Designing an antibody Fv against an acyl carrier protein

A serine set between an aspartate and a leucine is the most distinctive residue of this site, since in acyl carrier proteins it normally bears the phosphopantetheine arm. The target is the acyl carrier protein of an unclassified Elusimicrobiota bacterium, and the binder is an antibody Fv. Every structure here is computed, and every binding outcome is inferred from those models rather than measured.

Target sequence: MTREEIVEEVNKILAEQFELDPAGLKEPGTKLQEELGLDSLDAVDIVVTMEKKFGCRIQEAEAREIRTLNQLYDCINKLKNP

Starting Fv: VH: DVKLVESGGGLVKPGGSLKLSCAASGFTFSKYAFSWVRQTPEKRLEWVAIITRGQGTQYYSDSVKGRFTISRDNAKNTLYLQMSSLKSEDTAMYYCTRVGSTVGSQPYLDYWGQGTSVTVSS VL: DIQMTQSPASLSASVGETVTITCRASGNINNDLAWYQQKQGKSPQLLVYNADNLFDGVPSRFSGSGSGTQYSLKINSLQPEDFGSYYCQHQDLTRITFGGGTKLEIK

Here is the predicted structure of the unmutated complex.
Amino acid sequence: MTREEIVEEVNKILAEQFELDPAGLKEPGTKLQEELGLDSLDAVDIVVTMEKKFGCRIQEAEAREIRTLNQLYDCINKLKNP
Amino acid sequence: DVKLVESGGGLVKPGGSLKLSCAASGFTFSKYAFSWVRQTPEKRLEWVAIITRGQGTQYYSDSVKGRFTISRDNAKNTLYLQMSSLKSEDTAMYYCTRVGSTVGSQPYLDYWGQGTSVTVSS
Amino acid sequence: DIQMTQSPASLSASVGETVTITCRASGNINNDLAWYQQKQGKSPQLLVYNADNLFDGVPSRFSGSGSGTQYSLKINSLQPEDFGSYYCQHQDLTRITFGGGTKLEIK
């Protein structure tokens, strides 16, 4: 998958799962907790959903480092395009 | 005002089943995660299960995994706990709890219901 | 998994005294600790979250402190309504752990 395809799919999932405005997902530097209001439980849901959608496994240590949209895309991109 | 009211507790024999309900009011139900916590006769608090916000993903303590199912009905503002294969160690007061959070921290249980009593006895 | 060890298990005190209840975690919990009060015959109620933040409506005679693995709840100038049981709690994502509780009794 291209990174652009990953971004599009991830943003679709986030908007649908958490009822977020897609306009708020435009900036890759957007912070998941501080700007989107997604707490640590939402972060767990995000990881589980992404693992299922992309057929990958995100180690807990890697997941704990994810704070922004761009870091989430990077994590999935690394696992999908090693 | 935030209000959580549990119901459905009672006396059941080992191996039996019971479904608990928690009716919520005073806030937007679908925007919160919820947990069941039980208090044993020895007064220990034990986490049972958590369901995340929205349609929710379910997570369970090891002691109940495979036997209990947490669920939510957002249209009815109601949380459920379906208990099966009940054991004597499941005897407890069962509390419905709302999961609160602040930016940059882990969640906590900000509101608790009054509880509903479950007794598993021969 | 993180274990929470709460002490003392039981404490007797008089009205007007100051008491401290402690909670020790088996590993660093980064201030992700809450305190709950359970009065006789009632459900638990949140007192303190994030180690040192008082929940709304909680009297200022309650305070939480600590860091790393060591946390405390302090109750200044005990009032009759403060007697009951106190529990610490840690949550890491979906994992929720309680301390064993401290029963605070009138002397």

Binder residues carry H: or L: for the heavy or light chain, and target residues have no prefix. Numbering is sequential along each chain, not by an antibody scheme. Each variant is compared with the parent sequence, the best design up to that point.

What does H:p.Val103His do in CDR-H3?

Prediction: The variant binds worse in the model. Valine rests against Glu34, whereas histidine only grazes Gln33 and Glu34, so a compact nonpolar side chain may fit here more easily. The edit is dropped.

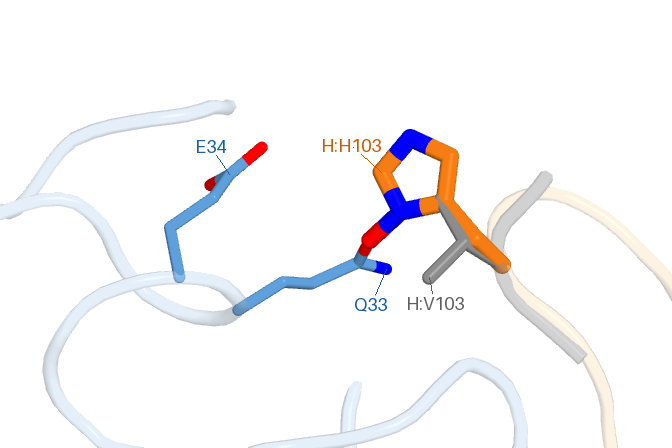
H:p.Val103His beside Gln33 and Glu34, with the old side chain in gray, the new one in orange and target residues in blue. Only one of the repeated predictions is pictured each time, with dashes for its possible hydrogen bonds; the description keeps to bonds found in a majority of the models.

How does H:p.Tyr59Leu + L:p.Arg95Lys, in CDR-H2 and CDR-L3, compare?

Prediction: Computed affinity is about the same, and neither edit is kept. Leucine preserves tyrosine's packing against Val44 but cannot make its hydrogen bond to Asp45. Neither residue at L:95 has a steady target contact. A new backbone hydrogen bond from H:Ser105 to Gln33 may offset the loss.

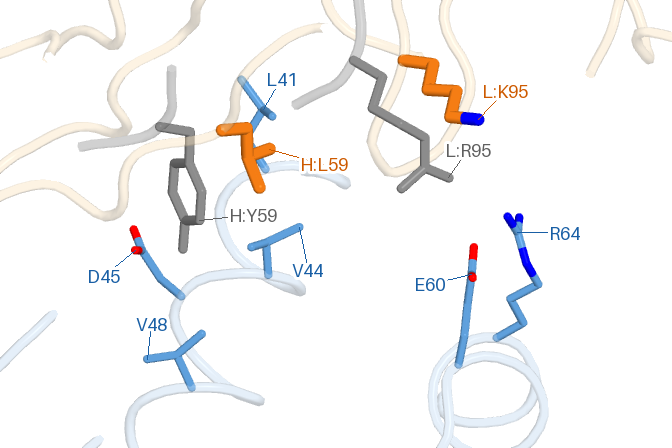
H:p.Tyr59Leu + L:p.Arg95Lys with Leu41, Val44, Asp45, Val48, Glu60 and Arg64.

What follows from L:p.Gln91Met in CDR-L3?

Prediction: Modelled binding is essentially unchanged. Methionine reaches Leu41, where glutamine has no lasting contact, but the added nonpolar packing brings no evident benefit. Glutamine stays.

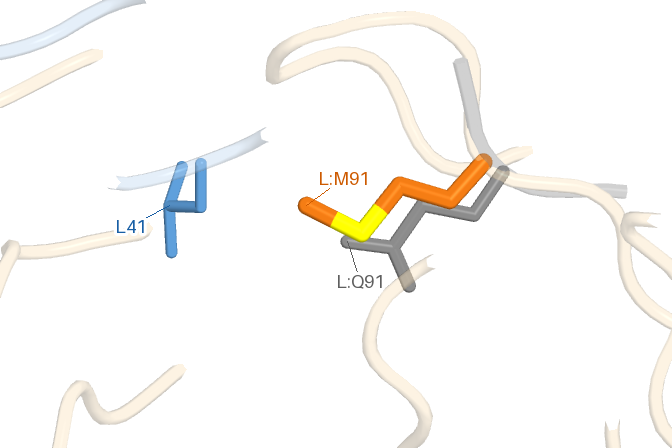
L:p.Gln91Met beside Leu41.

How does the complex respond to H:p.Gln55Ser + L:p.Leu93Ser, in CDR-H2 and CDR-L3?

Prediction: The pair is predicted to stabilize the complex, and both edits enter the parent sequence. H:Gln55 has no steady partner, but serine hydrogen-bonds to Asp45 through both backbone and side chain, and the H:Gly54 backbone joins in. At L:93, leucine's packing against Ser40 and Val44 gives way to glancing contacts. The extra donors around the Asp45 carboxylate are a plausible cause, though neither edit can be credited alone.

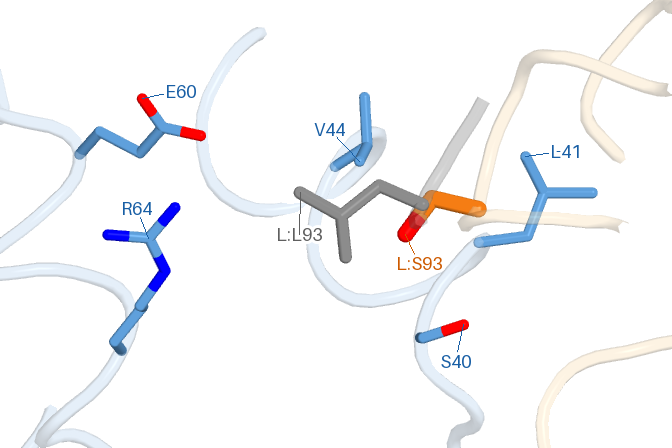
L:p.Leu93Ser with Ser40, Leu41, Val44, Glu60 and Arg64.

What happens when two CDR-H2 glycines change in H:p.Gly54Leu + H:p.Gly56Asp?

Prediction: Computed affinity is far lower, and the pair is discarded. H:Leu54 keeps the backbone bond to Asp45 and meets Phe18, while H:Asp56 loses glycine's faint contact with Asp45. Also lost are the H:Ser30 bond to Glu19, H:Arg53 packing against Phe18 and the H:Ser55 backbone bond to Asp45. Leucine's bulk, reduced backbone freedom or a negative charge near Asp45 could each be responsible.

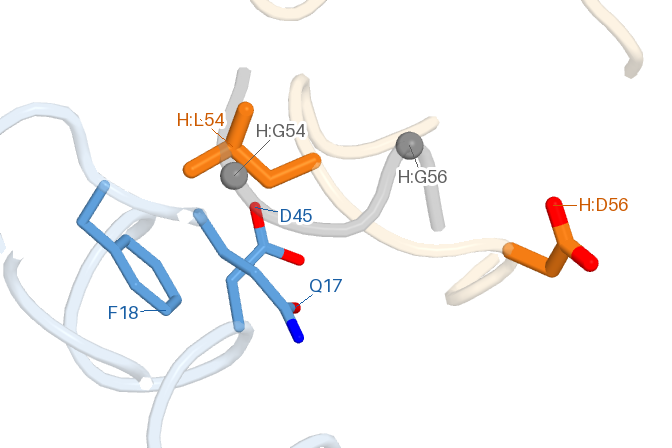
H:p.Gly54Leu + H:p.Gly56Asp with Gln17, Phe18 and Asp45.

What about H:p.Gly54Val alone?

Prediction: This variant is predicted to bind better and becomes the parent sequence. Valine retains the backbone bond to Asp45 and packs against Gln17, Phe18 and Asp45, probably filling space that glycine leaves empty. H:Lys31 gains packing and a salt bridge with Glu19 as H:Ser30 loses its bond there. H:Arg53 trades its contacts with Phe18 and Gly37 for a backbone bond to Asp45.

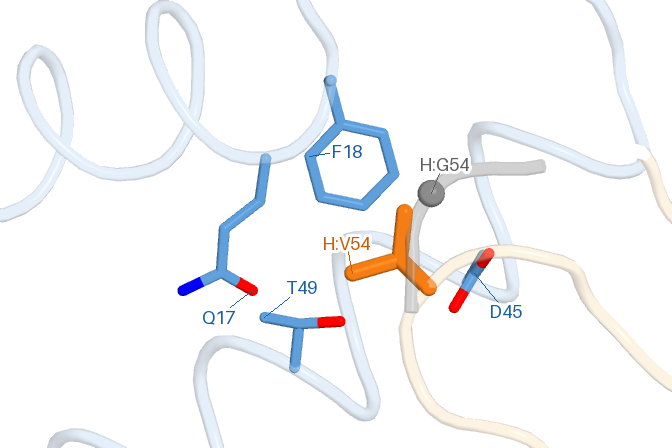
H:p.Gly54Val with Gln17, Phe18, Asp45 and Thr49.

How does a larger ring in CDR-H2, H:p.Tyr59Trp, fare?

Prediction: It is expected to destabilize the complex, so tyrosine stays. Either ring lies against Val44, but with tryptophan L:Thr94 loses its own contact with that valine. The larger ring may crowd a patch that the two chains share.

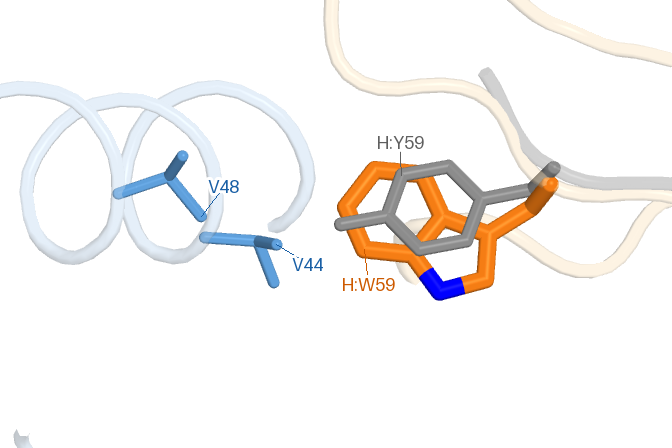
H:p.Tyr59Trp beside Val44 and Val48.

What is the effect of L:p.Ser93Asn in CDR-L3?

Prediction: Modelled affinity is lower, and serine is retained. In the current parent sequence, L:Ser93 both touches Ser40 and makes a backbone hydrogen bond to it. Asparagine keeps the packing without the bond, perhaps because its larger side chain shifts the loop.

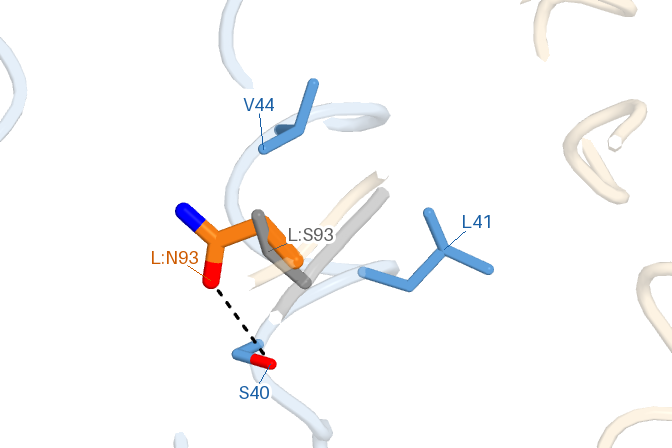
L:p.Ser93Asn with Ser40, Leu41 and Val44.

How does H:p.Ser55His in CDR-H2 compare?

Prediction: It is predicted to bind worse and is set aside. Histidine keeps the backbone bond to Asp45 and the contact with Val48. It loses serine's side-chain bond to Asp45 and replaces the backbone bond to Lys52 with packing, while H:Lys31 stops packing against Glu19. The ring may be too large for this close approach to the helix.

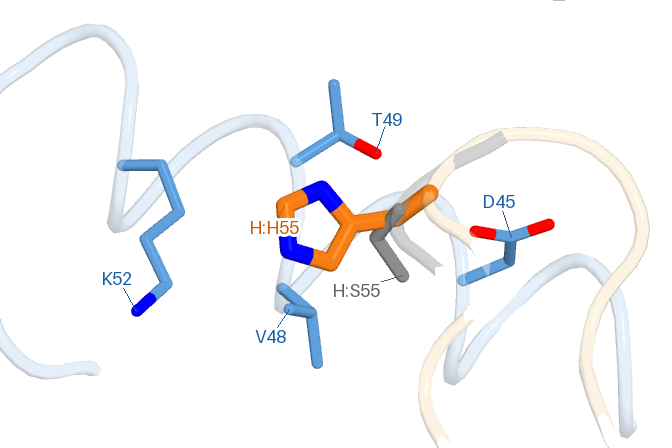
H:p.Ser55His with Asp45, Val48, Thr49 and Lys52.

What does H:p.Thr52Ile do in the same loop?

Prediction: The edit destabilizes the modelled complex and is not kept. Both residues lie against Leu41 and Asp45, but only threonine has a hydroxyl to bond with the carboxylate. That bond appears to matter more than the contact L:Thr94 gains with Leu41.

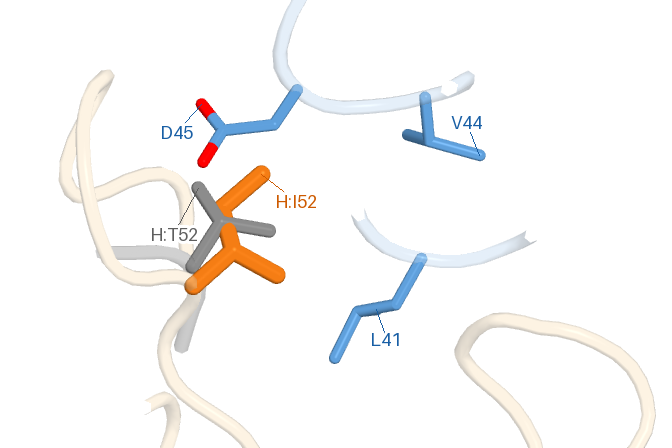
H:p.Thr52Ile with Leu41, Val44 and Asp45.

What results from H:p.Arg53Lys + L:p.Thr94Gly, in CDR-H2 and CDR-L3?

Prediction: Computed affinity is lower, and the parent sequence stands. Lysine preserves arginine's salt bridge to Asp42 and backbone bond to Asp45. Glycine gives up threonine's packing against Val44 and merely brushes Leu41. H:Ser101 also lets go of Asp39, and L:Ser93 no longer packs against Ser40. This pair alone cannot show which edit is responsible.

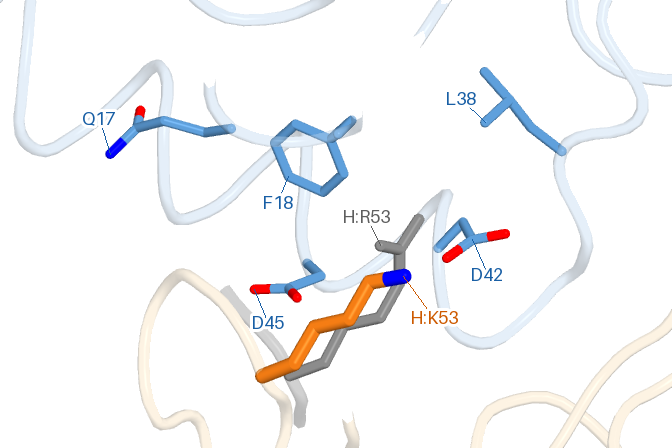
H:p.Arg53Lys with Gln17, Phe18, Leu38, Asp42 and Asp45.

What happens when H:p.Ser55Ala removes a CDR-H2 hydroxyl?

Prediction: The variant is expected to bind about equally well, and serine stays. Alanine loses the side-chain bond to Asp45 but keeps the backbone bonds to Asp45 and Lys52 and the Val48 contact. Taken with the histidine result, this suggests that small size matters more here than the hydroxyl.

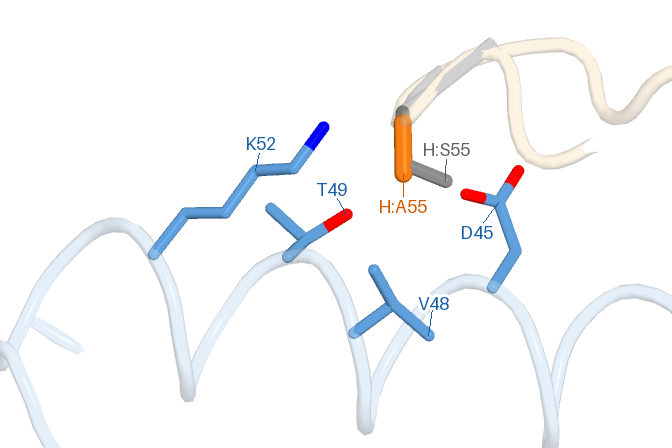
H:p.Ser55Ala with Asp45, Val48, Thr49 and Lys52.

How does H:p.Tyr59Ser in CDR-H2 fare?

Prediction: It is predicted to destabilize the complex greatly and is rejected. Serine loses tyrosine's hold on Val44 and finds no other partner. Farther away, H:Lys31 loses its packing and salt bridge with Glu19, and H:Pro107 moves from Asp39 to Leu41. Since leucine is tolerated in an earlier pair, H:59 seems to need enough nonpolar bulk to reach Val44.

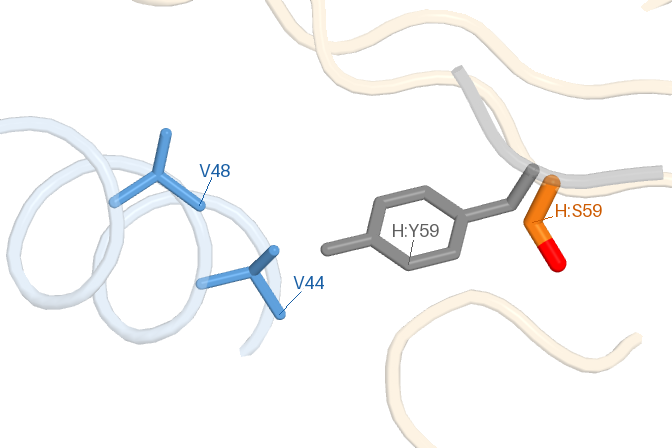
H:p.Tyr59Ser with Val44 and Val48.

What does H:p.Pro107His do in CDR-H3?

Prediction: The variant binds worse in the model, so proline remains. Proline rests against Asp39, whereas histidine packs against Asp39, Ser40 and Leu41 and hydrogen-bonds to Asp39 and the Leu41 backbone. However, H:Gln106 loses its bond to Ser40. That loss, or the loss of proline's rigidity, may outweigh the new contacts.

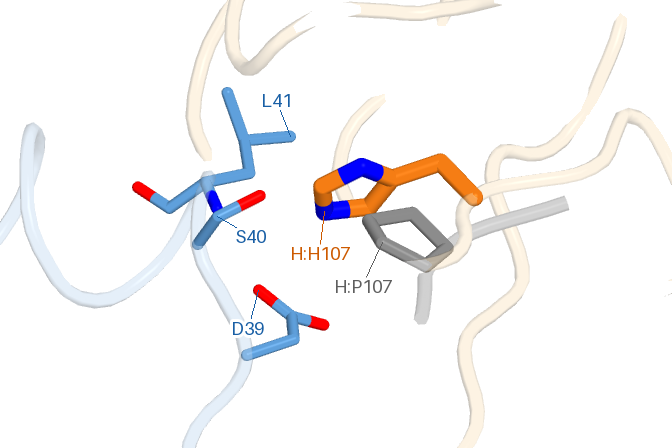
H:p.Pro107His with Asp39, Ser40 and Leu41.

What follows from H:p.Val103Pro in the same loop?

Prediction: Computed affinity is higher, and proline joins the parent sequence. Valine by now sits against Gly37, and proline does the same, so the contacts do not explain the gain. Proline's ring restricts the backbone and may favor the loop's bound shape.

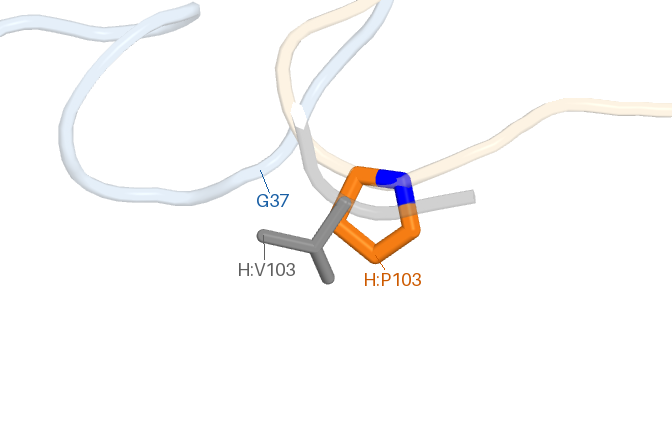
H:p.Val103Pro beside Gly37.

How does the CDR-H2 isomer swap H:p.Ile50Leu compare?

Prediction: It is expected to neither stabilize nor destabilize the complex appreciably, and it is not adopted. Both aliphatic side chains meet Leu41. H:Tyr59 loses its packing against Val44 at no evident cost, so that contact alone may not explain the large effect of serine at H:59.

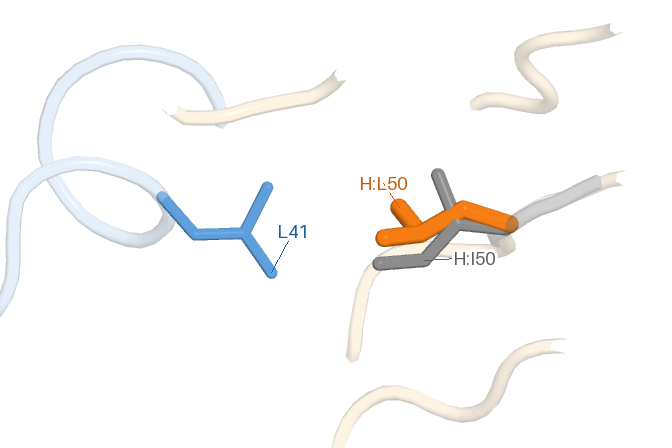
H:p.Ile50Leu beside Leu41.

What happens when H:p.Pro107Lys adds a positive charge to CDR-H3?

Prediction: The variant is predicted to bind far worse and is discarded. Where proline packs against Asp39, lysine only skims Asp39 and Ser40 and forms no salt bridge. H:Val54 gains contact with Thr49, but H:Ile50 parts from Leu41 and H:Ser101 from Asp39. As with histidine, a larger, more flexible residue seems to disturb its neighbors.

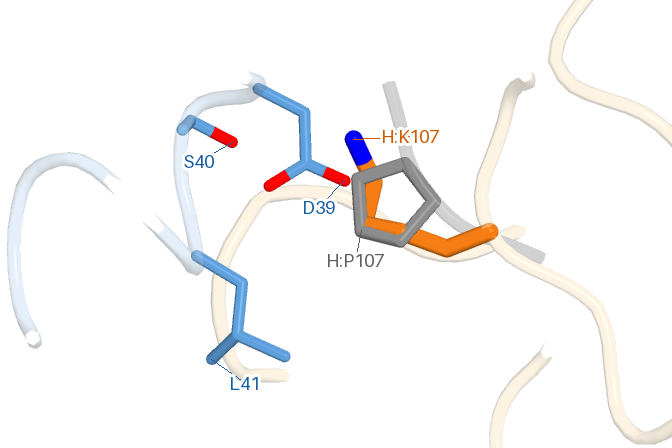
H:p.Pro107Lys with Asp39, Ser40 and Leu41.

What does H:p.Arg53Lys do by itself in CDR-H2?

Prediction: Modelled affinity is about the same, and arginine stays. Lysine again keeps the Asp42 salt bridge and the Asp45 backbone bond. H:Gln106 gains a bond to the Ser40 backbone, while H:Pro103 leaves Gly37. This points to L:p.Thr94Gly as the likely cause of the earlier pair's decline, although the parent sequence has since changed at H:103.

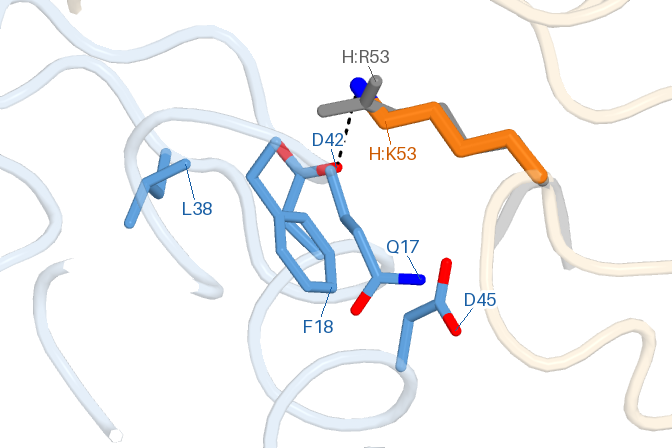
H:p.Arg53Lys with Gln17, Phe18, Leu38, Asp42 and Asp45.

The best design overall carries H:p.Gly54Val + H:p.Gln55Ser + H:p.Val103Pro + L:p.Leu93Ser. It is predicted to bind far better than the starting Fv, and its interface is modelled with confidence.

Final Fv: VH: DVKLVESGGGLVKPGGSLKLSCAASGFTFSKYAFSWVRQTPEKRLEWVAIITRVSGTQYYSDSVKGRFTISRDNAKNTLYLQMSSLKSEDTAMYYCTRVGSTPGSQPYLDYWGQGTSVTVSS VL: DIQMTQSPASLSASVGETVTITCRASGNINNDLAWYQQKQGKSPQLLVYNADNLFDGVPSRFSGSGSGTQYSLKINSLQPEDFGSYYCQHQDSTRITFGGGTKLEIK

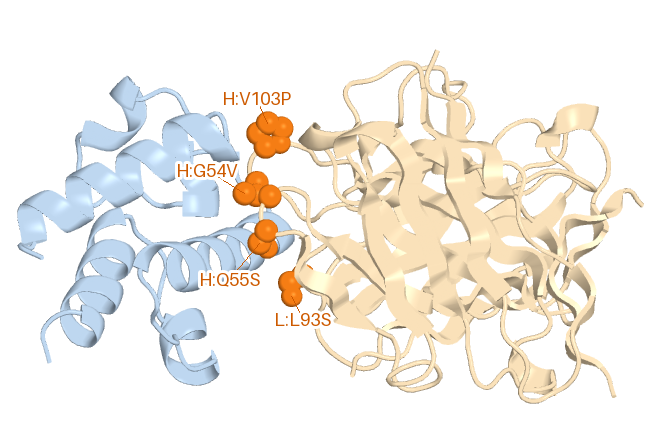
The whole final complex, with the target in pale blue, the binder in pale orange and side chains that differ from the start as orange spheres.

The predictions favor a binder whose CDR-H2 surrounds Asp45 with hydrogen bonds, from the H:Thr52 hydroxyl and the backbone of H:53 to H:55. That loop does best with valine at H:54 against Gln17 and Phe18 and a small residue, serine or alanine, at H:55. Positive side chains meet the nearby acids, with arginine or lysine at H:53 for Asp42 and H:Lys31 for Glu19. The nonpolar patch suits isoleucine or leucine at H:50 for Leu41, and tyrosine (or possibly leucine) at H:59 together with L:Thr94 for Val44. From Gly37 to Ser40, the models favor prolines at H:103 and H:107, alongside hydrogen bonds from H:Ser101, H:Gln106 and L:Ser93.

They disfavor histidine at H:55 or H:103, histidine or lysine at H:107, asparagine at L:93, isoleucine at H:52, and either serine or tryptophan at H:59. The pairing of H:Leu54 with H:Asp56 is also best avoided, as probably is glycine at L:94. On this target, an added contact or a complementary charge is not expected to help if it displaces the hydrogen bonds around it.